# Refining a minibinder against a chemotaxis protein

The target is a chemotaxis protein from Alphaproteobacteria.

Target sequence: MTLTPQTATNRIIRELCESETELDRTLARSASLLATIAQSRVDAGASFADGQVAIMRLVRSISSLTDARADLARTHGELRRIGEERADVILPHESTGSLEAIDSDLAAQAA

Starting binder: SSEERKEAIKEIIEEIIEALEKFEKNGNDPGEANKILKLLAALINYGASAEILTKLIKLIKKVF

This is the structural model for those sequences.
């Protein structure tokens, strides 16, 4: 049986939400590793240079994951907009709702 | 609660900015560097948006 436009649209958005969730889990694991490494350096009394290359590689990995997450959120918004127009359904937004507004205000203060 | 989470995110961001300023002023202080990294990890775990994380990581990379 061929999926209806509504069913196909809902499946696409569900898979996007699942992808966002998995990426967020990967970010959390990377953050945990970063915190562990930083604490280990404190405990060892290590200099700034000890393990700095590895740390900056991890920071670059987190940066790339964050960039990918932002692009995935944009994909979600675009496909949601298209799906709502073509399938006449209301679709879930990406997981950054009300916190996105607060974060934007704080980021402006940080700049 | 949602309000407590938002306030925690705000406080963490402010601490990161302050620590970055101290790190720039005082050179390669490993204490400030490690504090910034732990604060970034906390911010990620509190679920700060990708937009805010991107901006802060960019600033960290510029300073480090």
């Amino acid at each position: 049986m061929t999926l209806t436009p509504q069913t196909a649209t809902n499946r696409i958005i569900r898979e996007l939400c699942e992808s966002e969730t998995e990426l967020d889990r990967t970010l959390a694991r990377s953050a945990s590793l970063l915190a562990t490494i930083a604490q280990s350096r404190v405990d060892a009394g290590a200099s700034f240079a000890d393990g700095q290359v590895a740390i900056m590689r991890l920071v670059r990995s987190i940066s790339s994951l964050t960039d990918a997450r932002a692009d995935l959120a944009r994909t979600h918004g675009e496909l949601r907009r298209i799906g709502e127009e073509r399938a006449d359904v209301i679709l879930p937004h990406e997981s950054t709702g009300s916190l996105e507004a607060i974060d934007s205000d704080l980021a402006a203060q940080a700049a | 609660s949602s309000e407590e989470r938002k306030e925690a995110i705000k406080e963490i961001i402010e601490e990161i900015i302050e620590a970055l300023e101290k790190f720039e002023k005082n050179g390669n202080d490993p204490g400030e560097a490690n504090k910034i990294l732990k604060l970034l990890a906390a911010l990620i775990n509190y679920g700060a948006s990708a937009e805010i994380l991107t901006k802060l990581i960019k600033l960290i990379k510029k300073v480090f």

All structures and binding outcomes here are computed predictions, and none has been checked by experiment.

## 1. K38R and F64P

The binder's K38, in helix 2, rests against target A38 and hydrogen-bonds to target Q39. Its last residue, F64, touches target M56. So here's the deal with this mutant: it is predicted to bind worse than the starting design, which remains the current lead.

No reliable bound structure emerges. Arginine may fit the site differently, or proline may give up a useful hydrophobic contact, but the effects cannot be separated.

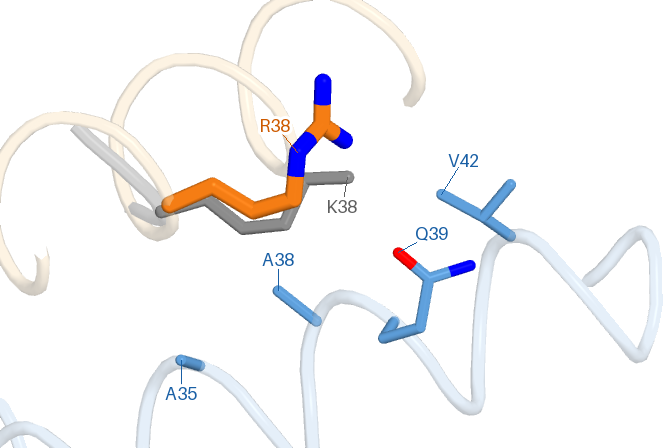
K38R overlaid on the earlier pose near target A38 and Q39, with the old side chain gray, the new one orange and target residues blue. These views use one predicted model apiece and draw its polar contacts as dashes; some don't hold up in repeat predictions, and the text doesn't count them.

## 2. A48L

Binder A48 lies in the loop before helix 3 and grazes target D103. Given A48L, predicted binding drops, and the substitution is discarded.

The mutant's placement is uncertain. A bulky, oily side chain may be a poor neighbor for the charged aspartate.

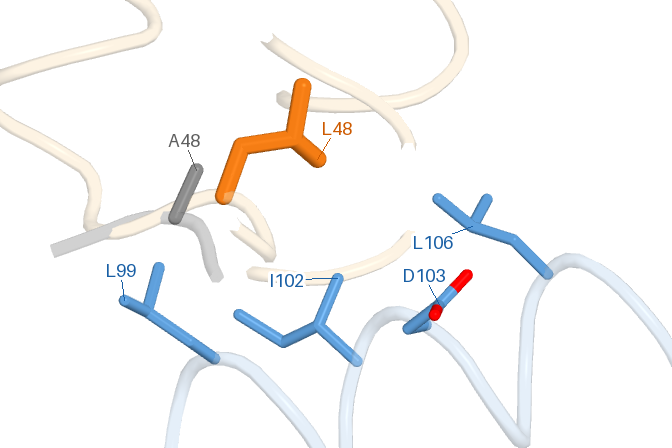
A48L beside target L99, I102, D103 and L106.

## 3. A41M

In binder helix 2, A41 nestles against target A31 and A35. Following A41M, the target is expected to be bound less well than by the current lead.

The complex cannot be modelled with confidence. Alanines facing each other let helices approach closely, and methionine probably needs more room.

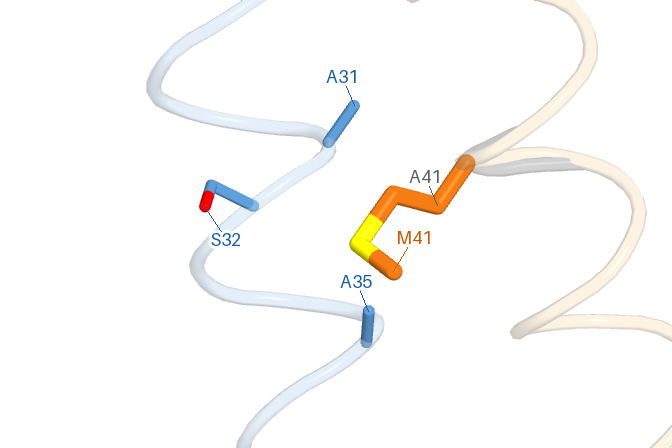
A41M overlaid on the earlier pose, near target A31, S32 and A35.

## 4. A33G and A41L

Binder A33, in helix 2, touches target F48, while binder A41 meets target A31 and A35. This pair is predicted to be unfavorable for binding and is dropped.

Again there is no dependable structure. Leucine could crowd the site as methionine seems to, though glycine also removes a methyl group and tends to loosen helices.

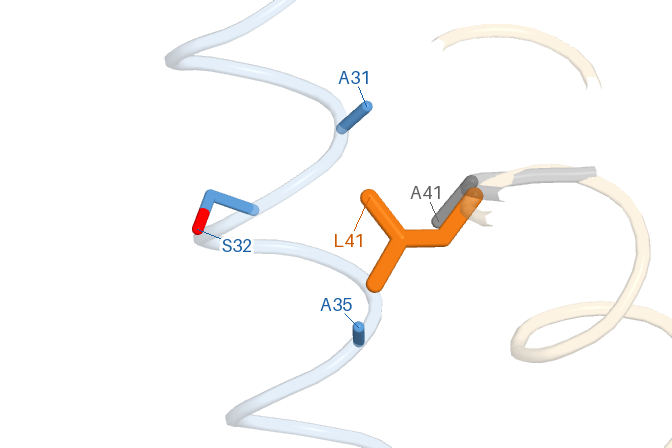
A41L overlaid on the earlier pose, near target A31, S32 and A35.

## 5. K61Q

Binder K61, in helix 3, makes only light contact with target V59 and S63. The K61Q mutant is predicted to bind far better and becomes the current lead.

The new glutamine lies against target M56, and binder T54 gains a hydrogen bond to target D67. Removing a positive charge near target R60 may help helix 3 settle.

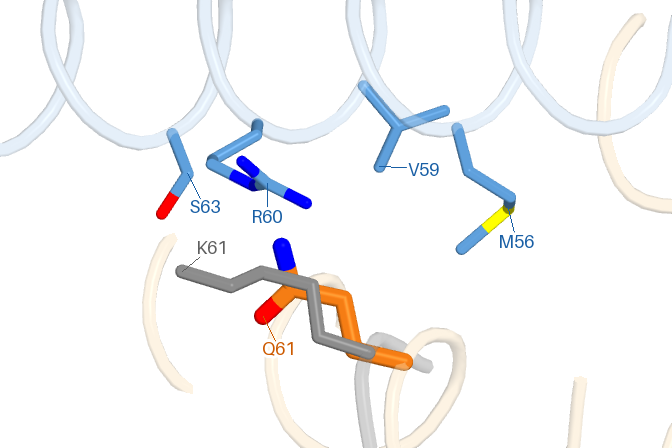
K61Q with target M56, V59, R60 and S63.

## 6. L37Q and A50I

Binder L37, in helix 2, sits among target L34, A38 and I55. Binder A50, in helix 3, touches target T66 and A70. With both substitutions, predicted binding falls sharply, so neither is kept.

The binding geometry is unresolved. Burying a polar amide in a hydrophobic patch is a plausible cost, although the larger isoleucine could contribute.

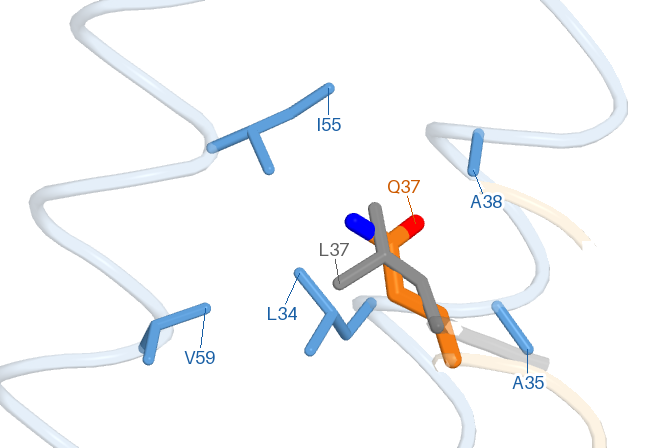
L37Q among target L34, A38 and I55.

## 7. I13V

In binder helix 1, I13 leans on target L106. Following I13V, the target is expected to be bound much less well than by the current lead.

The shorter valine still reaches target L106, while binder I9 loses target L99. These small shifts do not readily explain so large a drop.

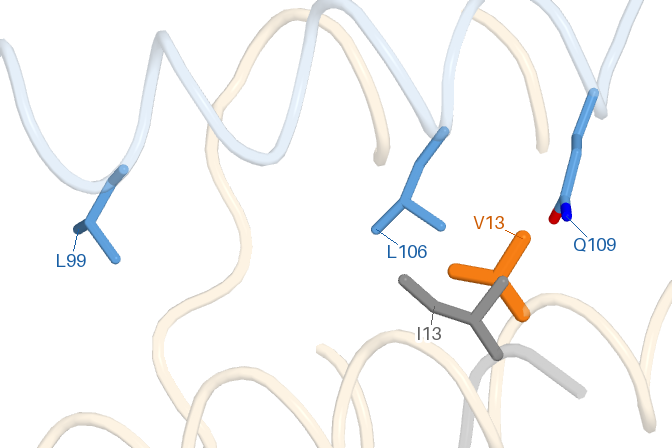
I13V near target L99, L106 and Q109.

## 8. A33I

Binder A33 presents its methyl group to the ring of target F48. A33I is predicted to be strongly unfavorable for binding and is set aside.

The mutant has no trustworthy docked position. Isoleucine's branched side chain may be too large for the space beside the ring.

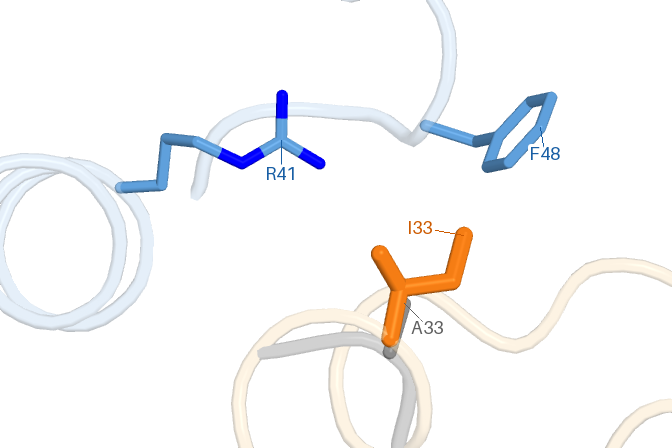
A33I with target R41 and F48.

## 9. I17Q and N34M

Binder I17, in helix 1, contacts target L106. Binder N34, in helix 2, touches target A38, R41 and V42 and hydrogen-bonds to that arginine. This mutant is predicted to bind far worse, and the current lead stands.

Its interface is uncertain. Glutamine makes a hydrophobic contact polar, and methionine cannot reproduce asparagine's hydrogen bond; either could matter.

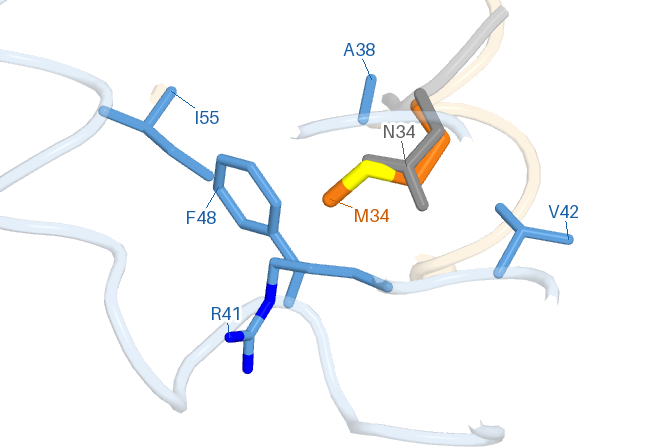
N34M near target A38, R41 and V42.

## 10. I17V and I44L

Binder I17 meets target L106, and binder I44, in helix 2, fits against target L27, A31 and I62. Given these substitutions, predicted binding drops steeply, and both are left behind.

No convincing complex forms in the prediction. Both changes preserve hydrophobicity, which suggests that size or branching matters at one or both sites.

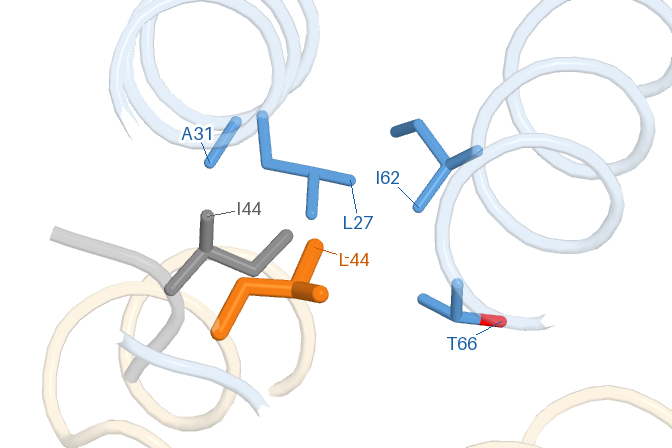
I44L among target L27, A31, I62 and T66.

## 11. P30A and N45K

Binder P30, at the start of helix 2, touches target S47 and F48. Binder N45, at the far end, brushes target A28 and A31. Following these substitutions, the target is expected to be bound far better. This mutant, which retains K61Q, becomes the current lead.

Binder A30 keeps the proline's contacts, while binder K45 lies along target A31 and S32 and hydrogen-bonds to the serine. Elsewhere, binder I13 trades target L106 for A110, binder I52 gains target A107, and binder K55 hydrogen-bonds to that residue's backbone. Binder I9 loses target L99, and binder A50 loses target A70.

Lysine's longer reach is an appealing explanation, but neither substitution is tested alone.

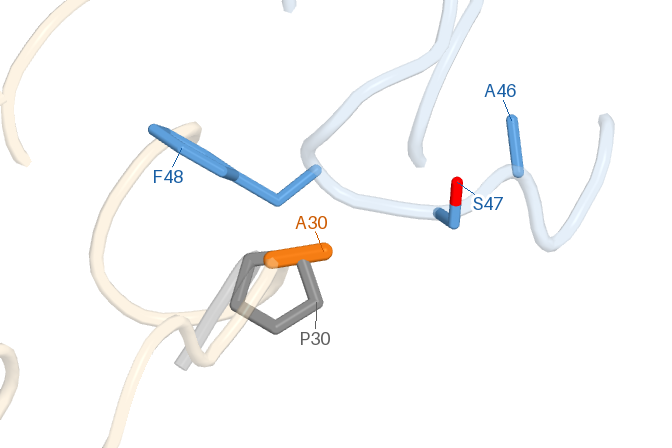
P30A beside target A46, S47 and F48.

## 12. L37M

Binder L37 occupies the patch formed by target L34, A38 and I55. L37M is predicted to be highly unfavorable for binding and is not retained.

Methionine keeps target L34 and I55 but misses A38. Binder I13, A30 and Q61 also lose target A110, S47 and M56, respectively. Leucine's shape may help seat the whole binder.

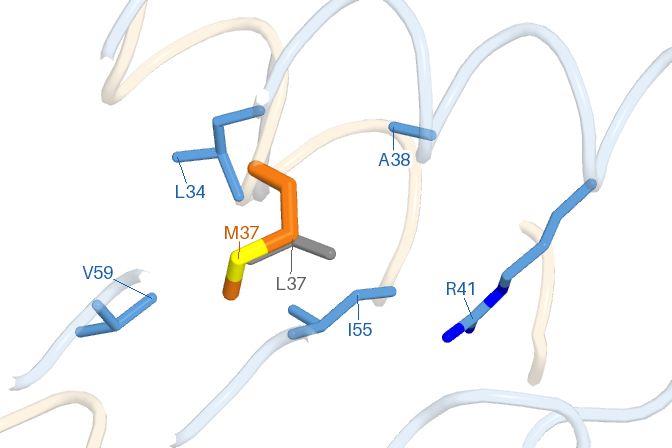
L37M with target L34, A38 and I55.

## 13. I13L and L37F

Binder I13 now touches target A110, and binder L37 meets target L34, A38 and I55. The double mutant is predicted to bind much worse than the current lead.

It cannot be placed reliably. An aromatic ring may overfill the leucine's site, but binder position 13 has also proved sensitive to a modest change.

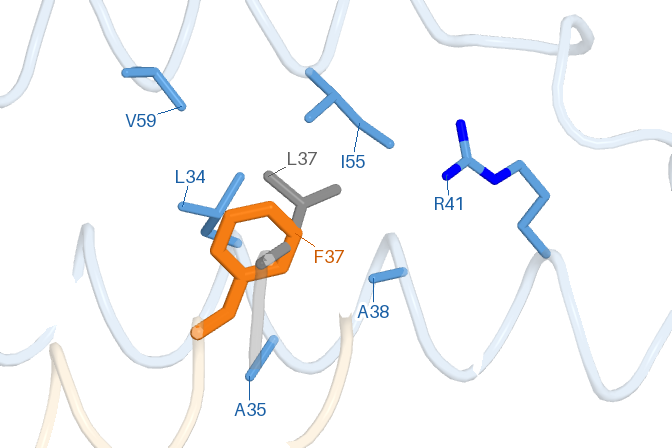
L37F among target L34, A35, A38 and I55.

## 14. A41M

This substitution returns in the current lead, where binder A41 still faces target A31 and A35. Given A41M, predicted binding plunges, and alanine stays.

The bound arrangement is again uncertain. The improvements made since apparently create no room for a long side chain here.

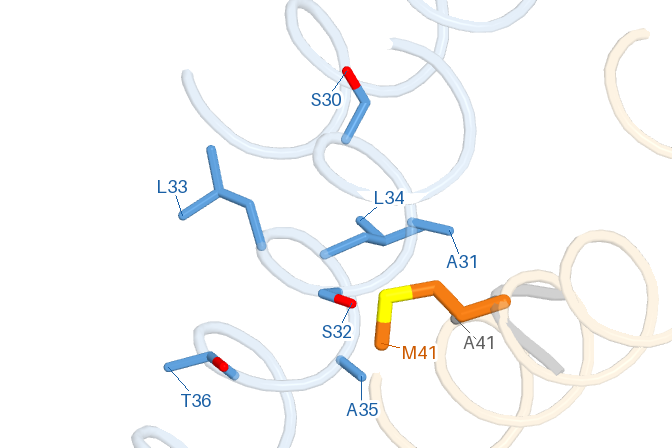
A41M overlaid on the earlier pose, near target A31, S32, L34 and A35.

## 15. I9M

Binder I9, in helix 1, rests on target I102. Following I9M, the target is expected to be bound far less well than by the current lead.

Methionine only skims target L99. Binder I13 loses target A110, binder L40 loses target L34, and binder I52 loses target I102. The more rigid isoleucine may brace neighboring contacts.

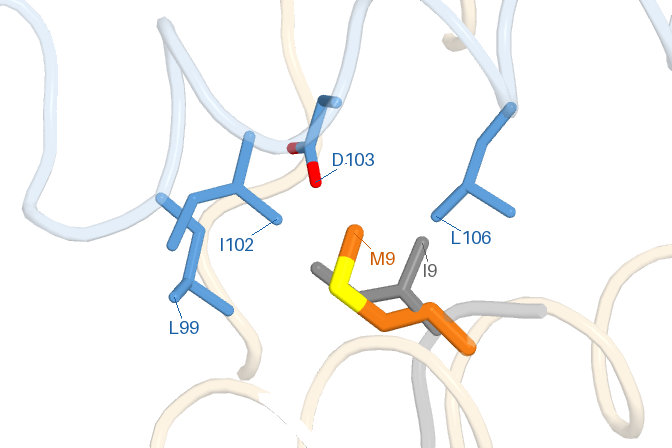
I9M near target L99, I102, D103 and L106.

## 16. I17W

In the current lead, binder I17 just reaches target Q109. I17W is predicted to be very unfavorable for binding and is dropped.

Tryptophan finds no lasting target contact. Binder I13 loses target A110, and binder I52 and K55 lose their hold on target A107. The large ring may displace the target's C-terminal segment.

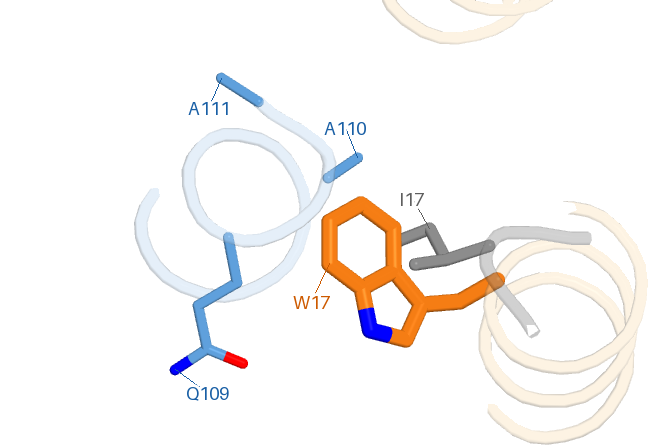
I17W near target Q109, A110 and A111.

## 17. A50T and I57L

In binder helix 3, A50 lightly touches target T66 and A70, and I57 contacts target S63. This mutant is predicted to bind about the same, so the current lead is unchanged.

Threonine engages target T66, R69 and A70, and leucine reaches target I62 as well as S63. Binder K6 gains target I102 and binder Q61 gains target V59, but binder I13, I44 and I52 lose target A110, I62 and I102, respectively. Gains and losses appear to cancel.

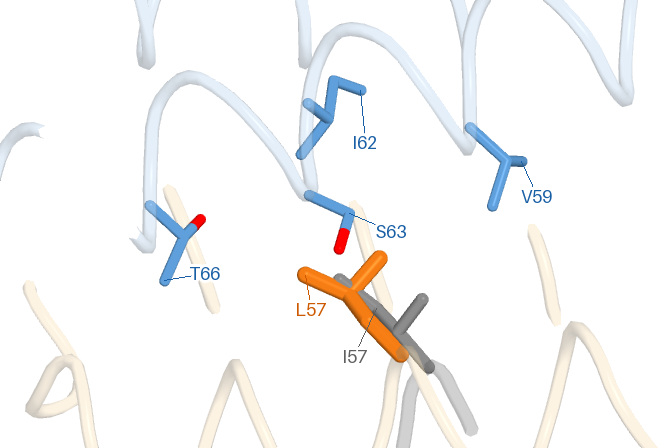
I57L with target V59, I62, S63 and T66.

## 18. K10T and L37I

Binder K10, in helix 1, lies against target L106, and binder L37 against target L34, A38 and I55. Given this pair, predicted binding drops heavily, and neither substitution carries forward.

Isoleucine keeps leucine's partners, whereas threonine only grazes target I102. Binder I13 shifts from target A110 to L106, and binder I52 and K55 lose target A107. New contacts from binder A50 to target T66 and binder T54 to target D67 seem not to compensate. Either substitution could be responsible.

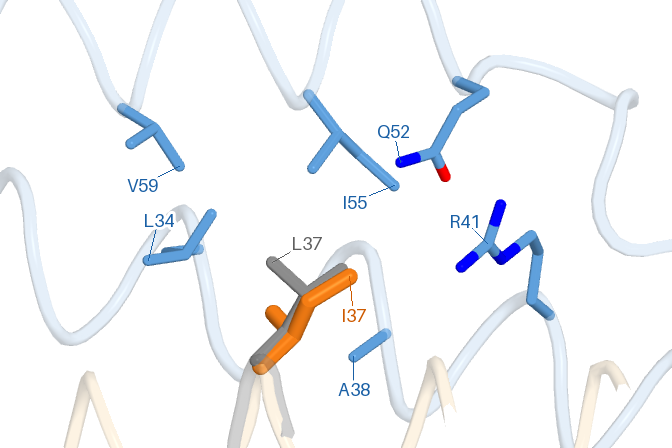
L37I among target L34, A38 and I55.

## The resulting design

The best design is mutant 11, carrying P30A, N45K and K61Q. Its interface is modelled with confidence, and it is predicted to bind far better than the starting design.

Final binder: SSEERKEAIKEIIEEIIEALEKFEKNGNDAGEANKILKLLAALIKYGASAEILTKLIKLIQKVF

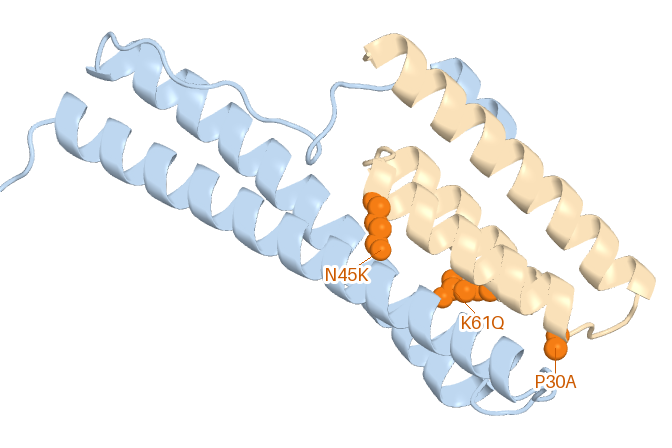
The final complex, with the target pale blue, the binder pale orange and the side chains that differ from the start as orange spheres.

## What this target wants

The predictions favor a closely fitted helix 2: alanine at binder position 33 beside target F48, leucine at 37 against target L34, A38 and I55, and alanine at 41 against target A31 and A35. Binder I44 extends this hydrophobic face, while binder N34 and K38 hydrogen-bond to target R41 and Q39, though these positions were changed only in pairs.

They also favor neutral glutamine at binder position 61 near target M56, and alanine at 30 combined with a lysine at 45 that reaches target S32. The target's C-terminal segment, from I102 to A110, is met by binder I9, K10, I13, I52 and K55, with isoleucine preferred over the alternatives tried at 9, 13 and 17. Binder positions 50 and 57 tolerate threonine and leucine together.

The predictions argue against adding bulk at binder positions 17, 33, 41 or 48, and against assuming that one hydrophobic side chain can stand in for another.